Client: The target is a Zn-dependent protease with an MMP-like domain, from Actinomycetota.

Target sequence: MCPQRFDELVSDALDLVPDELAKAMDNVVVLVADRNAEEPELLGLYEGIALTERDSWYAAGSLPDTITIYRGALLDTCDTEAQVVEEVAITVIHEIAHHFGIDDERLHDLGWG

Starting nanobody sequence: ELQLVESGGGLVQAGGSLTVSCAASGFTFSSYGMHWSRQAPGKERELVATINSDGITLYADTVKGRFTISRDNAKNTLYLQMNSLKPEDTAMYYCARREPLFLGKFYWGQGTQVTVSG

The predicted pose of the binder on its target:
């Protein structure tokens, strides 16, 4: 699968994120990388700069948080484009939940189990 | 330049039907998921329906079974067929496309008003 097609599938997957979560995440950017060097099977990773780590210039101050989607790991587990879309959506939602301490019951209430 | 222009809104009796449409330009329409949202006076904007580039659809529970989102990629047009309309469906209806790779940032149209009486 070429990188441009993978990016299109990621974009489709982001359209499936529950509206309640998407509204809260207006300054989060999704990035694509091949694999995490320390955990090559990792599908995604949420990274945010903690407020206590803003030791640089105050000027605007808000670098976006990122969610990295690991193309290599995803393609190892997915056989179809539809599976990629679904798995990316699940990965994004679970990374958000994990980072903000949202448990499985709360995710179920937002429409994801 | 990206443009989303909604049309087809109007006044309709409860129980009636209406189709709104959105003309899109300035981007490769077939490559993006598209959305309908609505905002009633005094309420937050809510997602109504989504259709991705592969035709997979999602609907808010409040409209499921009554509304149908569709797209015509040859005409760069997004549609929302609204059936069995209720006064609670009265709102400004907005066409939207998500900003690429941003999770929660969208480009919005100007909206088209749908008013359901009775």
């Amino acid at each position: 699968m070429c990188p441009q097609r993978f990016d299109e599938l990621v974009s489709d997957a982001l359209d499936l994120v529950p509206d309640e979560l998407a509204k809260a995440m207006d300054n989060v950017v999704v990035l694509v990388a091949d694999r995490n060097a320390e955990e090559p099977e990792l599908l995604g990773l949420y990274e945010g700069i903690a407020l206590t780590e803003r030791d640089s210039w105050y000027a605007a101050g808000s670098l976006p948080d990122t969610i990295t989607i690991y193309r290599g790991a995803l393609l190892d587990t997915c056989d179809t484009e539809a599976q990629v879309v679904e798995e990316v959506a699940i990965t994004v939602i679970h990374e958000i939940a994990h980072h903000f301490g949202i448990d499985d019951e709360r995710l179920h209430d937002l429409g994801w189990g | 330049e990206l443009q989303l222009v909604e049309s087809g809104g109007g006044l309709v009796q409860a129980g009636g039907s209406l189709t709104v449409s959105c003309a899109a330009s300035g981007f490769t329409f077939s490559s993006y998921g598209m959305h309908w949202s609505r905002q009633a006076p005094g309420k937050e904007r809510e997602l109504v329906a989504t259709i991705n580039s592969d035709g997979i659809t999602l609907y808010a529970d409040t409209v499921k079974g009554r509304f149908t989102i569709s797209r015509d990629n040859a005409k760069n047009t997004l549609y929302l067929q609204m059936n069995s309309l209720k006064p609670e469906d009265t709102a400004m209806y907005y066409c939207a496309r998500r900003e690429p790779l941003f999770l929660g940032k969208f480009y919005w149209g100007q909206g088209t008003q749908v008013t359901v009486s009775g």

Consultant: All the structures and binding outcomes here are predicted, not measured.

Client: Does the binder bind the target better with Gly104Asn in CDR3?

Consultant: No, it is predicted to bind worse. Asparagine adds a polar amide and restricts the backbone more than glycine does. Neither version has a reliable pose on the target, so contacts cannot explain the drop. The starting design remains the template, the best design so far, on which the next round builds.

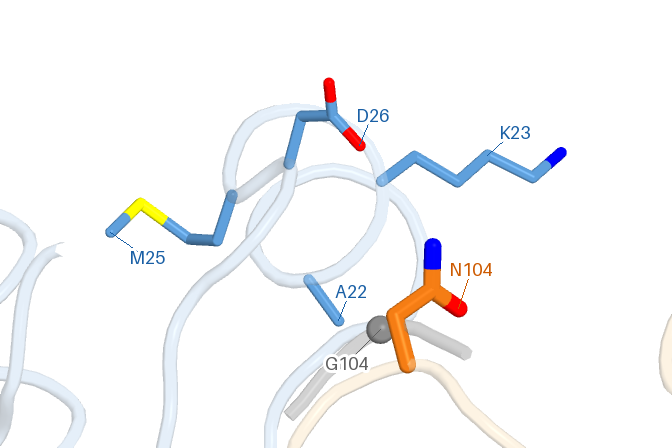
Gly104Asn, with the old side chain in gray, the new one in orange, and target residues Ala22, Lys23, Met25 and Asp26 in blue. Dashes in these pictures mark polar contacts in a single prediction; the discussion ignores those that don't recur across predictions.

Client: Do Thr50Leu in CDR2 and Gly104Ser together push affinity up or down?

Consultant: Down, by prediction. Position 50 trades a hydroxyl for a larger hydrocarbon side chain, while 104 gains a small polar one. The binder's placement is still uncertain, and I cannot divide the blame between the substitutions.

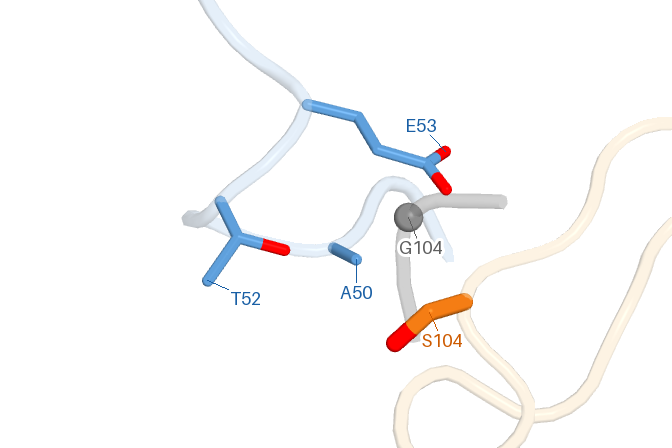
Gly104Ser with target Ala50, Thr52 and Glu53, the old binder laid onto the new pose.

Client: Tell me plainly whether Arg98Leu in CDR3 helps or harms binding.

Consultant: It harms predicted binding. Leucine removes a positive charge and a hydrogen-bonding group. That could matter against a target this acidic, but there is no dependable pose to support the inference.

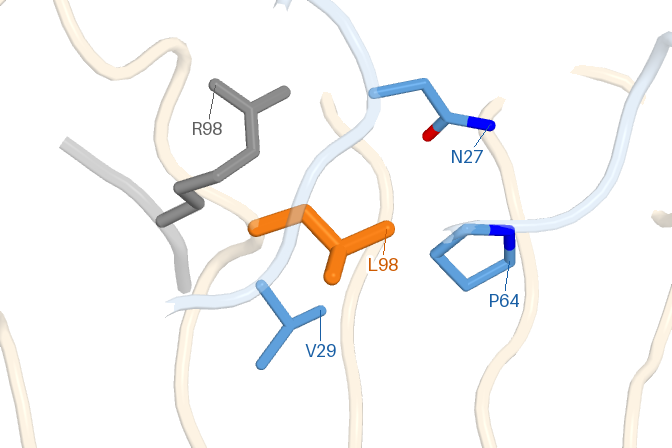
Arg98Leu with target Asn27, Val29 and Pro64, the old binder overlaid on the new pose.

Client: Does Gly33Ser in CDR1 make this binder stickier?

Consultant: No, it is modelled as less sticky. Even serine needs more room than glycine and allows fewer backbone shapes. With the docking unresolved, I cannot say whether either effect is responsible.

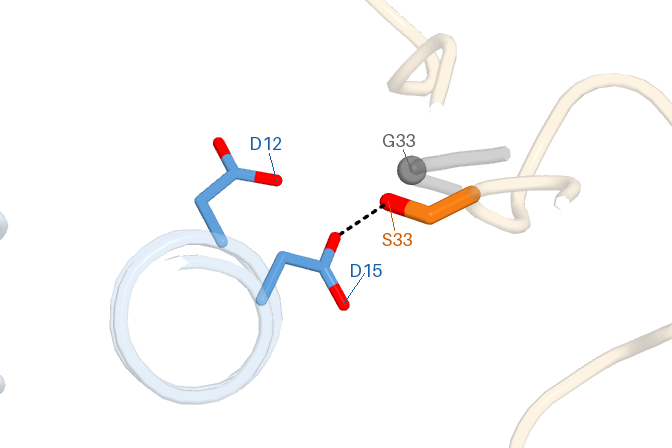
Gly33Ser with target Asp12 and Asp15.

Client: True or false: the variant with Phe102Arg and Gly104Leu would outperform the template.

Consultant: False, it is expected to underperform. CDR3 swaps an aromatic ring for a positive charge, and a flexible glycine for hydrophobic bulk. No trustworthy contacts show which matters, and neither substitution is kept.

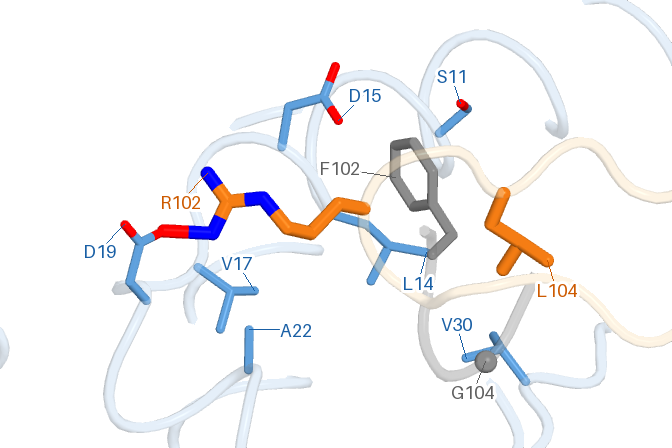
Phe102Arg and Gly104Leu in overlay, with target residues including Leu14, Asp15, Asp19 and Val30.

Client: Does the binder do better with Leu58Tyr in CDR2?

Consultant: No, predicted binding is about the same. An aromatic ring with a hydroxyl replaces a branched hydrocarbon, and the binder still finds no convincing position on the target. The template keeps Leu58.

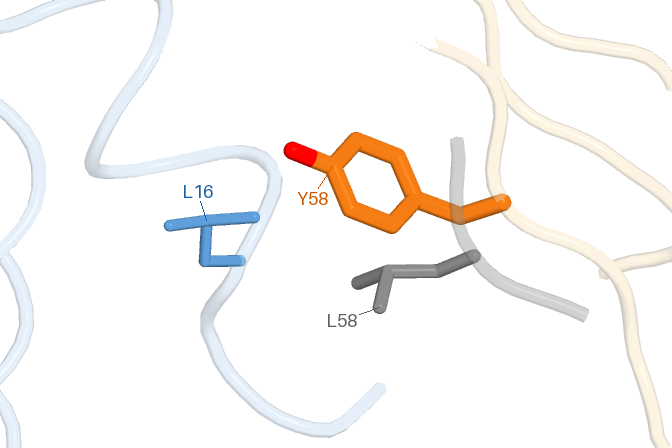
Leu58Tyr with target Leu16.

Client: In your opinion, does Leu101Asp in CDR3 move affinity up or down?

Consultant: Down, as computed. A hydrophobic side chain becomes a short, negatively charged one that is costly to bury. The pose is too uncertain to tell whether that cost applies here.

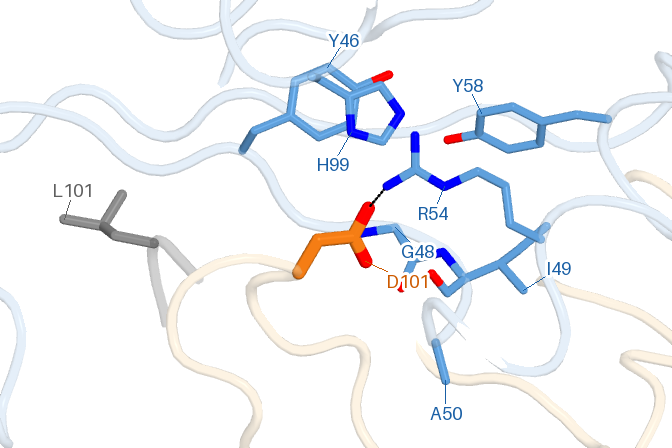
Leu101Asp in overlay, with target residues including Tyr46, Ile49, Arg54 and Tyr58.

Client: Tell me whether Leu58Asp with Leu101Trp helps or harms.

Consultant: The pair harms modelled binding. One leucine gives way to an acid in CDR2, the other to a bulky indole in CDR3. There is no settled interface to explain the loss, so I single out neither. Both leucines stay.

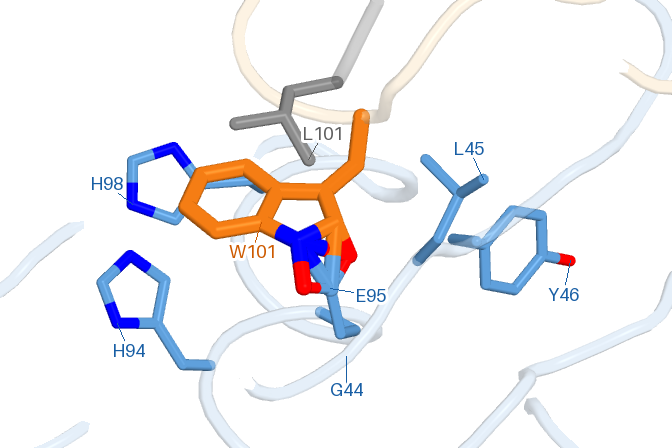
Leu101Trp in overlay, with target residues including Leu45, Tyr46, His94 and His98.

Client: Is the binder stickier with Gly33Met?

Consultant: No, less sticky in the prediction. Long, nonpolar methionine falls behind glycine, as small, polar serine does. That may mean this CDR1 position has little room, although I have no reliable contacts to confirm it.

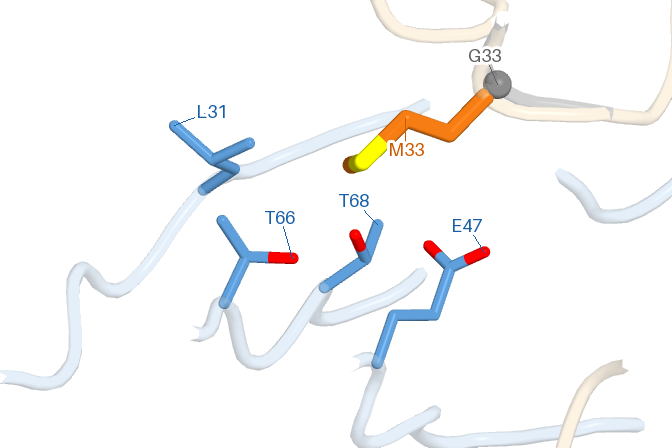
Gly33Met in overlay, with target Leu31, Glu47, Thr66 and Thr68.

Client: True or false: Ser53Asp with Leu103Phe would beat the template.

Consultant: False, it is predicted to bind less well. CDR2 gains a negative charge, and CDR3 exchanges a branched side chain for a larger, flat ring. The binding geometry remains unclear, as does the cause. Both substitutions are dropped.

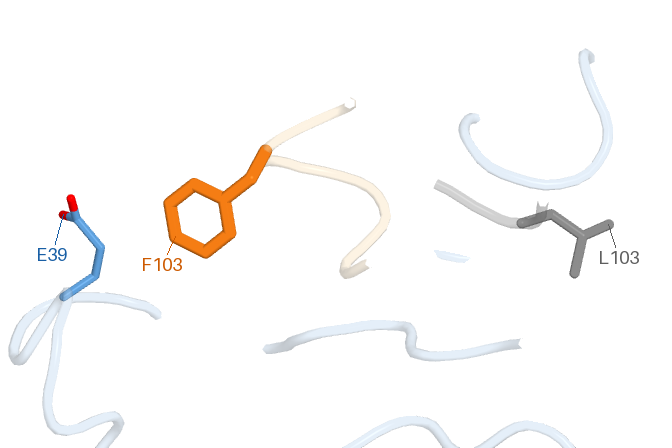
Leu103Phe in overlay, with target Glu39.

Client: Does it bind better with Gly33Tyr and Arg98Tyr?

Consultant: No, computed binding is worse. Large rings enter CDR1 and CDR3, and the arginine's charge disappears. This echoes the earlier losses at both positions, but again without a credible pose to interpret. The starting design is still the template.

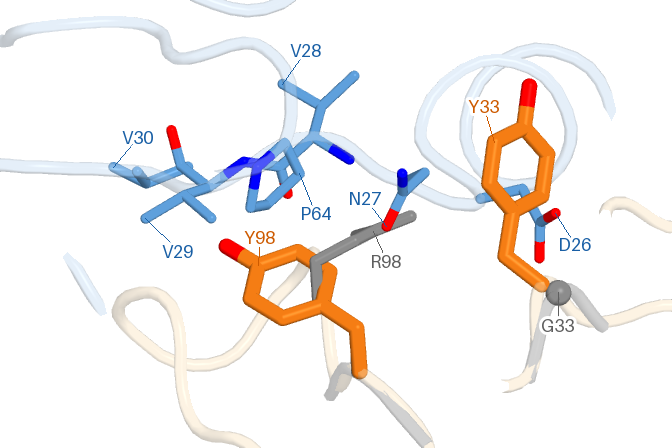
Gly33Tyr and Arg98Tyr in overlay, with target Asp26 through Val30 and Pro64.

Client: Which way does Asn52Leu in CDR2 push affinity?

Consultant: Up, by a large predicted margin. The binder now has a well-defined pose, with Leu52 resting against Asp12 and Leu16 on a target helix. A hydrocarbon side chain plausibly suits target Leu16 better than a polar amide does, because it covers that greasy surface without giving up hydrogen bonds to water. This variant becomes the template.

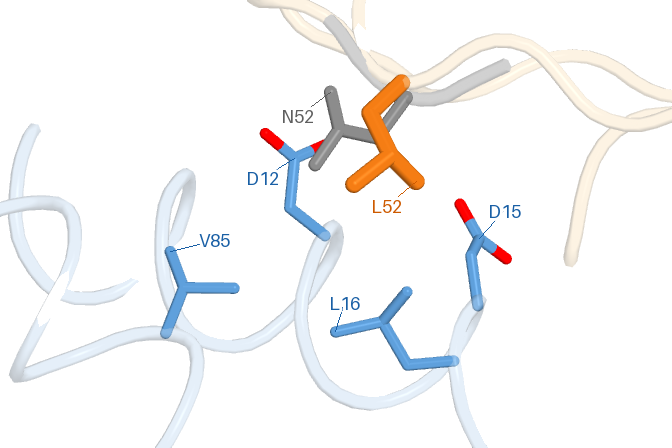
Asn52Leu with target Asp12, Asp15, Leu16 and Val85.

Client: Tell me plainly whether Leu52Ile with Asp54Thr, both in CDR2, helps or harms.

Consultant: It helps, according to the prediction. Ile52 lies against target Asp12 and Leu16, just as leucine does. The binder's Asp54 holds a negative charge near target Asp12, whereas neutral Thr54 only grazes that residue and target Arg5. Elsewhere, binder Leu103 loses its packing against target Val28.

Relief of charge repulsion is a reasonable explanation, but isoleucine's different branching could contribute, and this round does not separate them. Both substitutions enter the template.

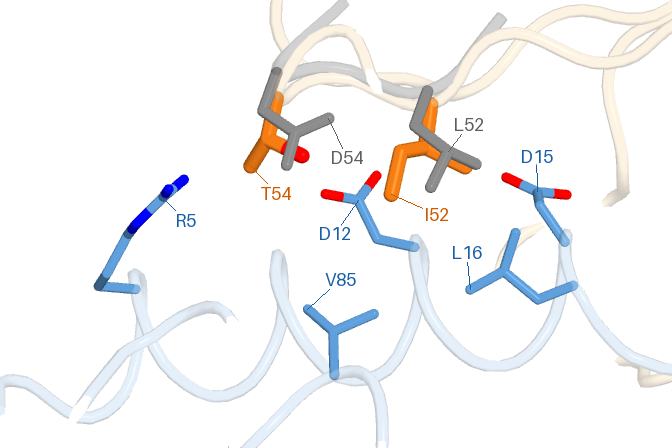
Leu52Ile and Asp54Thr with target Arg5, Asp12, Asp15, Leu16 and Val85.

Client: Do Gly33Ala and Ile52Leu make the binder stickier?

Consultant: No, it is predicted to be far less sticky. The backbone of binder Gly33 hydrogen-bonds to target Asp15, while Ala33 simply presses against that residue. Position 52 touches target Asp12 and Leu16 either way.

I suspect the added methyl group disturbs a close polar fit, which would agree with the losses for serine and methionine at 33. The return to leucine may also cost something, however. The template retains Gly33 and Ile52.

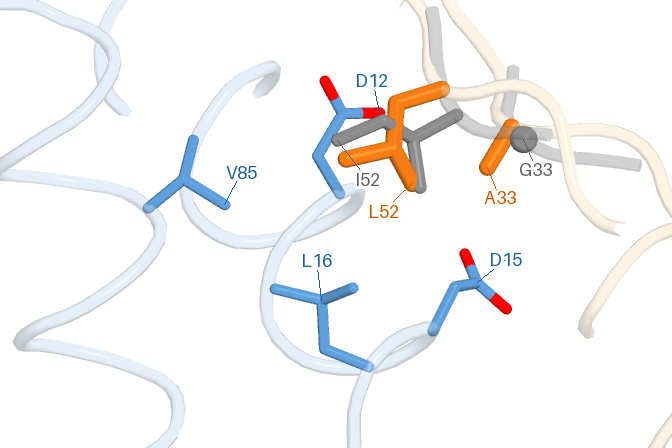
Gly33Ala and Ile52Leu with target Asp12, Asp15, Leu16 and Val85.

Client: True or false: the Thr54Ile variant would outperform the template.

Consultant: True, it is expected to bind better. Where threonine only brushes target Arg5 and Asp12, Ile54 makes a backbone hydrogen bond to Asp12 and nestles against Ala82 and Val85 on another target helix. Isoleucine keeps threonine's branched shape but replaces the hydroxyl with a longer hydrocarbon arm. That probably lets it reach this nonpolar patch and may help seat the CDR2 backbone. Ile54 is carried forward.

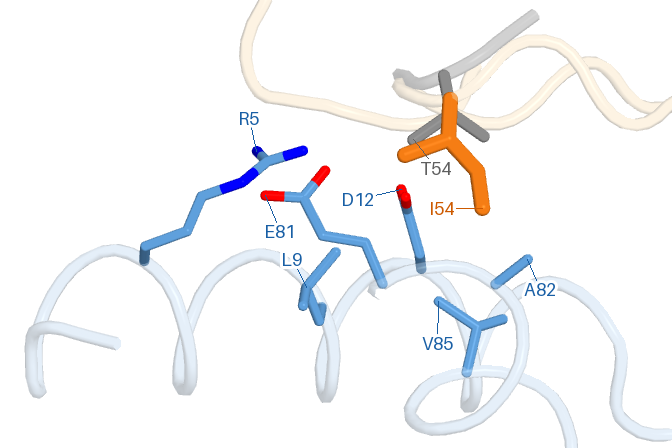
Thr54Ile with target Arg5, Leu9, Asp12, Glu81, Ala82 and Val85.

Client: Does the binder bind better with Leu101Ile and Leu103Gly in CDR3?

Consultant: No, predicted binding is far worse. In the template, Leu101 and Leu103 hydrogen-bond, backbone to backbone, with Val30 and Val28 of a target strand. The Leu103 side chain also fits among target Leu14, Val17, Met25, Val28 and Val92.

In the variant those bonds are gone. Ile101 merely skims target Val29 and Val30, and Gly103 scarcely reaches Met25 and Val28. Binder Arg98 also loses its hydrogen bonds to target Ser11, and framework Arg45 its backbone bond to target Lys23. Emptying a hydrophobic pocket could loosen the whole loop, though branching nearer the backbone at 101 may share the blame. Both leucines stay.

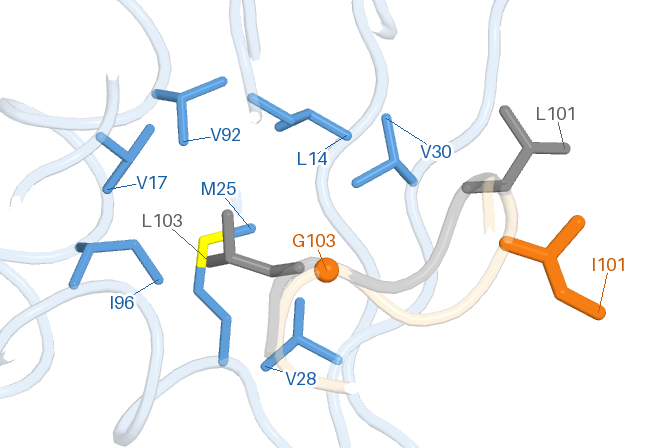
Leu101Ile and Leu103Gly with target residues including Leu14, Val17, Met25, Val28, Val30 and Val92.

Client: Does Phe102Trp in CDR3 send affinity up or down?

Consultant: Neither direction, it seems from the prediction. Phe102 leans on target Val29. The larger tryptophan also reaches target Asn27, Val28 and Pro64, while binder Lys105 loses touch with target Asp26. The changes may offset each other, or the added contacts may be worth little. The template keeps phenylalanine.

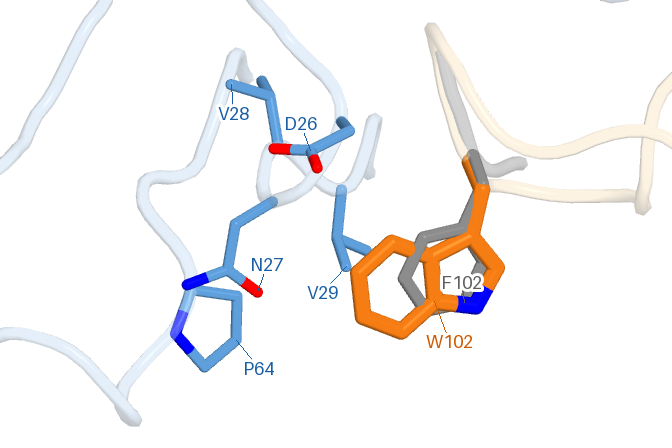
Phe102Trp with target Asp26, Asn27, Val28, Val29 and Pro64.

Client: Tell me whether Phe102Asp helps or harms.

Consultant: Neither, really, as modelled. The ring's packing on target Val29 gives way to faint contact with target Leu14, Val28 and Val29, and binder Lys105 again leaves target Asp26. Meanwhile, binder Tyr32 gains packing against target Ser11, and binder Leu101 against target Val10 and Val30, which may compensate. Since both a large aromatic and a small acid tie with phenylalanine, I infer that this side chain is not decisive. The template is unchanged.

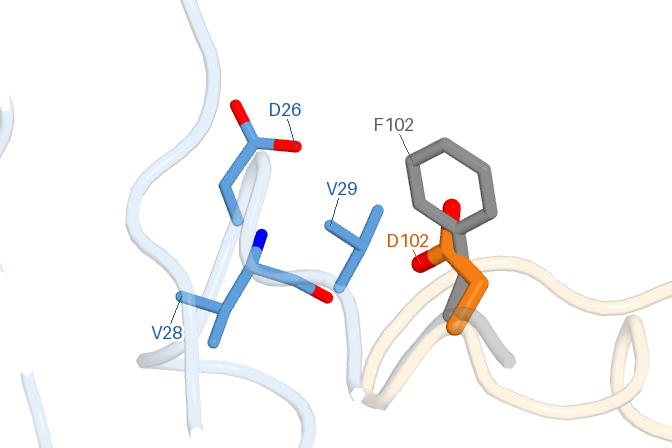
Phe102Asp with target Asp26, Val28 and Val29.

Client: Which design ranks best overall?

Consultant: The one from the Thr54Ile round, which differs from the start by Asn52Ile and Asp54Ile. It is predicted to bind far better than the starting design, and its interface is modelled with confidence.

Its sequence: ELQLVESGGGLVQAGGSLTVSCAASGFTFSSYGMHWSRQAPGKERELVATIISIGITLYADTVKGRFTISRDNAKNTLYLQMNSLKPEDTAMYYCARREPLFLGKFYWGQGTQVTVSG

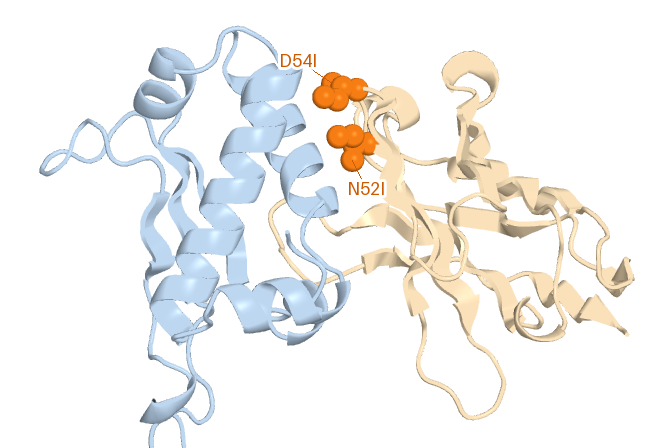
The whole final complex, with the target pale blue, the binder pale orange, and the side chains that differ from the start as orange spheres.

Client: What does this target want from a binder?

Consultant: The predictions favor hydrophobic anchors on either side of a polar center. In CDR2, they favor branched hydrocarbon side chains at 52, against target Asp12 and Leu16, and at 54, against target Ala82 and Val85. Each position has a single substitution supporting that choice. Binder Leu58 adds cover for target Leu16.

In the center, binder Arg98 forms a salt bridge with target Asp15 and hydrogen-bonds to Ser11. Binder His35, Ser53 and Ser31 hydrogen-bond to target Asp15, Asp12 and Glu8, respectively. This suggests keeping a positive charge at 98 and hydrogen-bond donors along the acidic helix, although no round varies 31 or 35.

In CDR3, the favored design pairs the backbones of Leu101 and Leu103 with the target strand, and the Leu103 side chain fills the adjoining hydrophobic pocket. Position 102 appears permissive, and extra bulk there brings no predicted gain.

The predictions argue against asparagine at 52, a side chain at 33, removing the charge at 98, and an acid at 101 or, less certainly, at 54 beside target Asp12. They also disfavor altering Leu101 and Leu103 together. Glycine looks safest at 104, though that evidence comes only from variants whose placement is uncertain.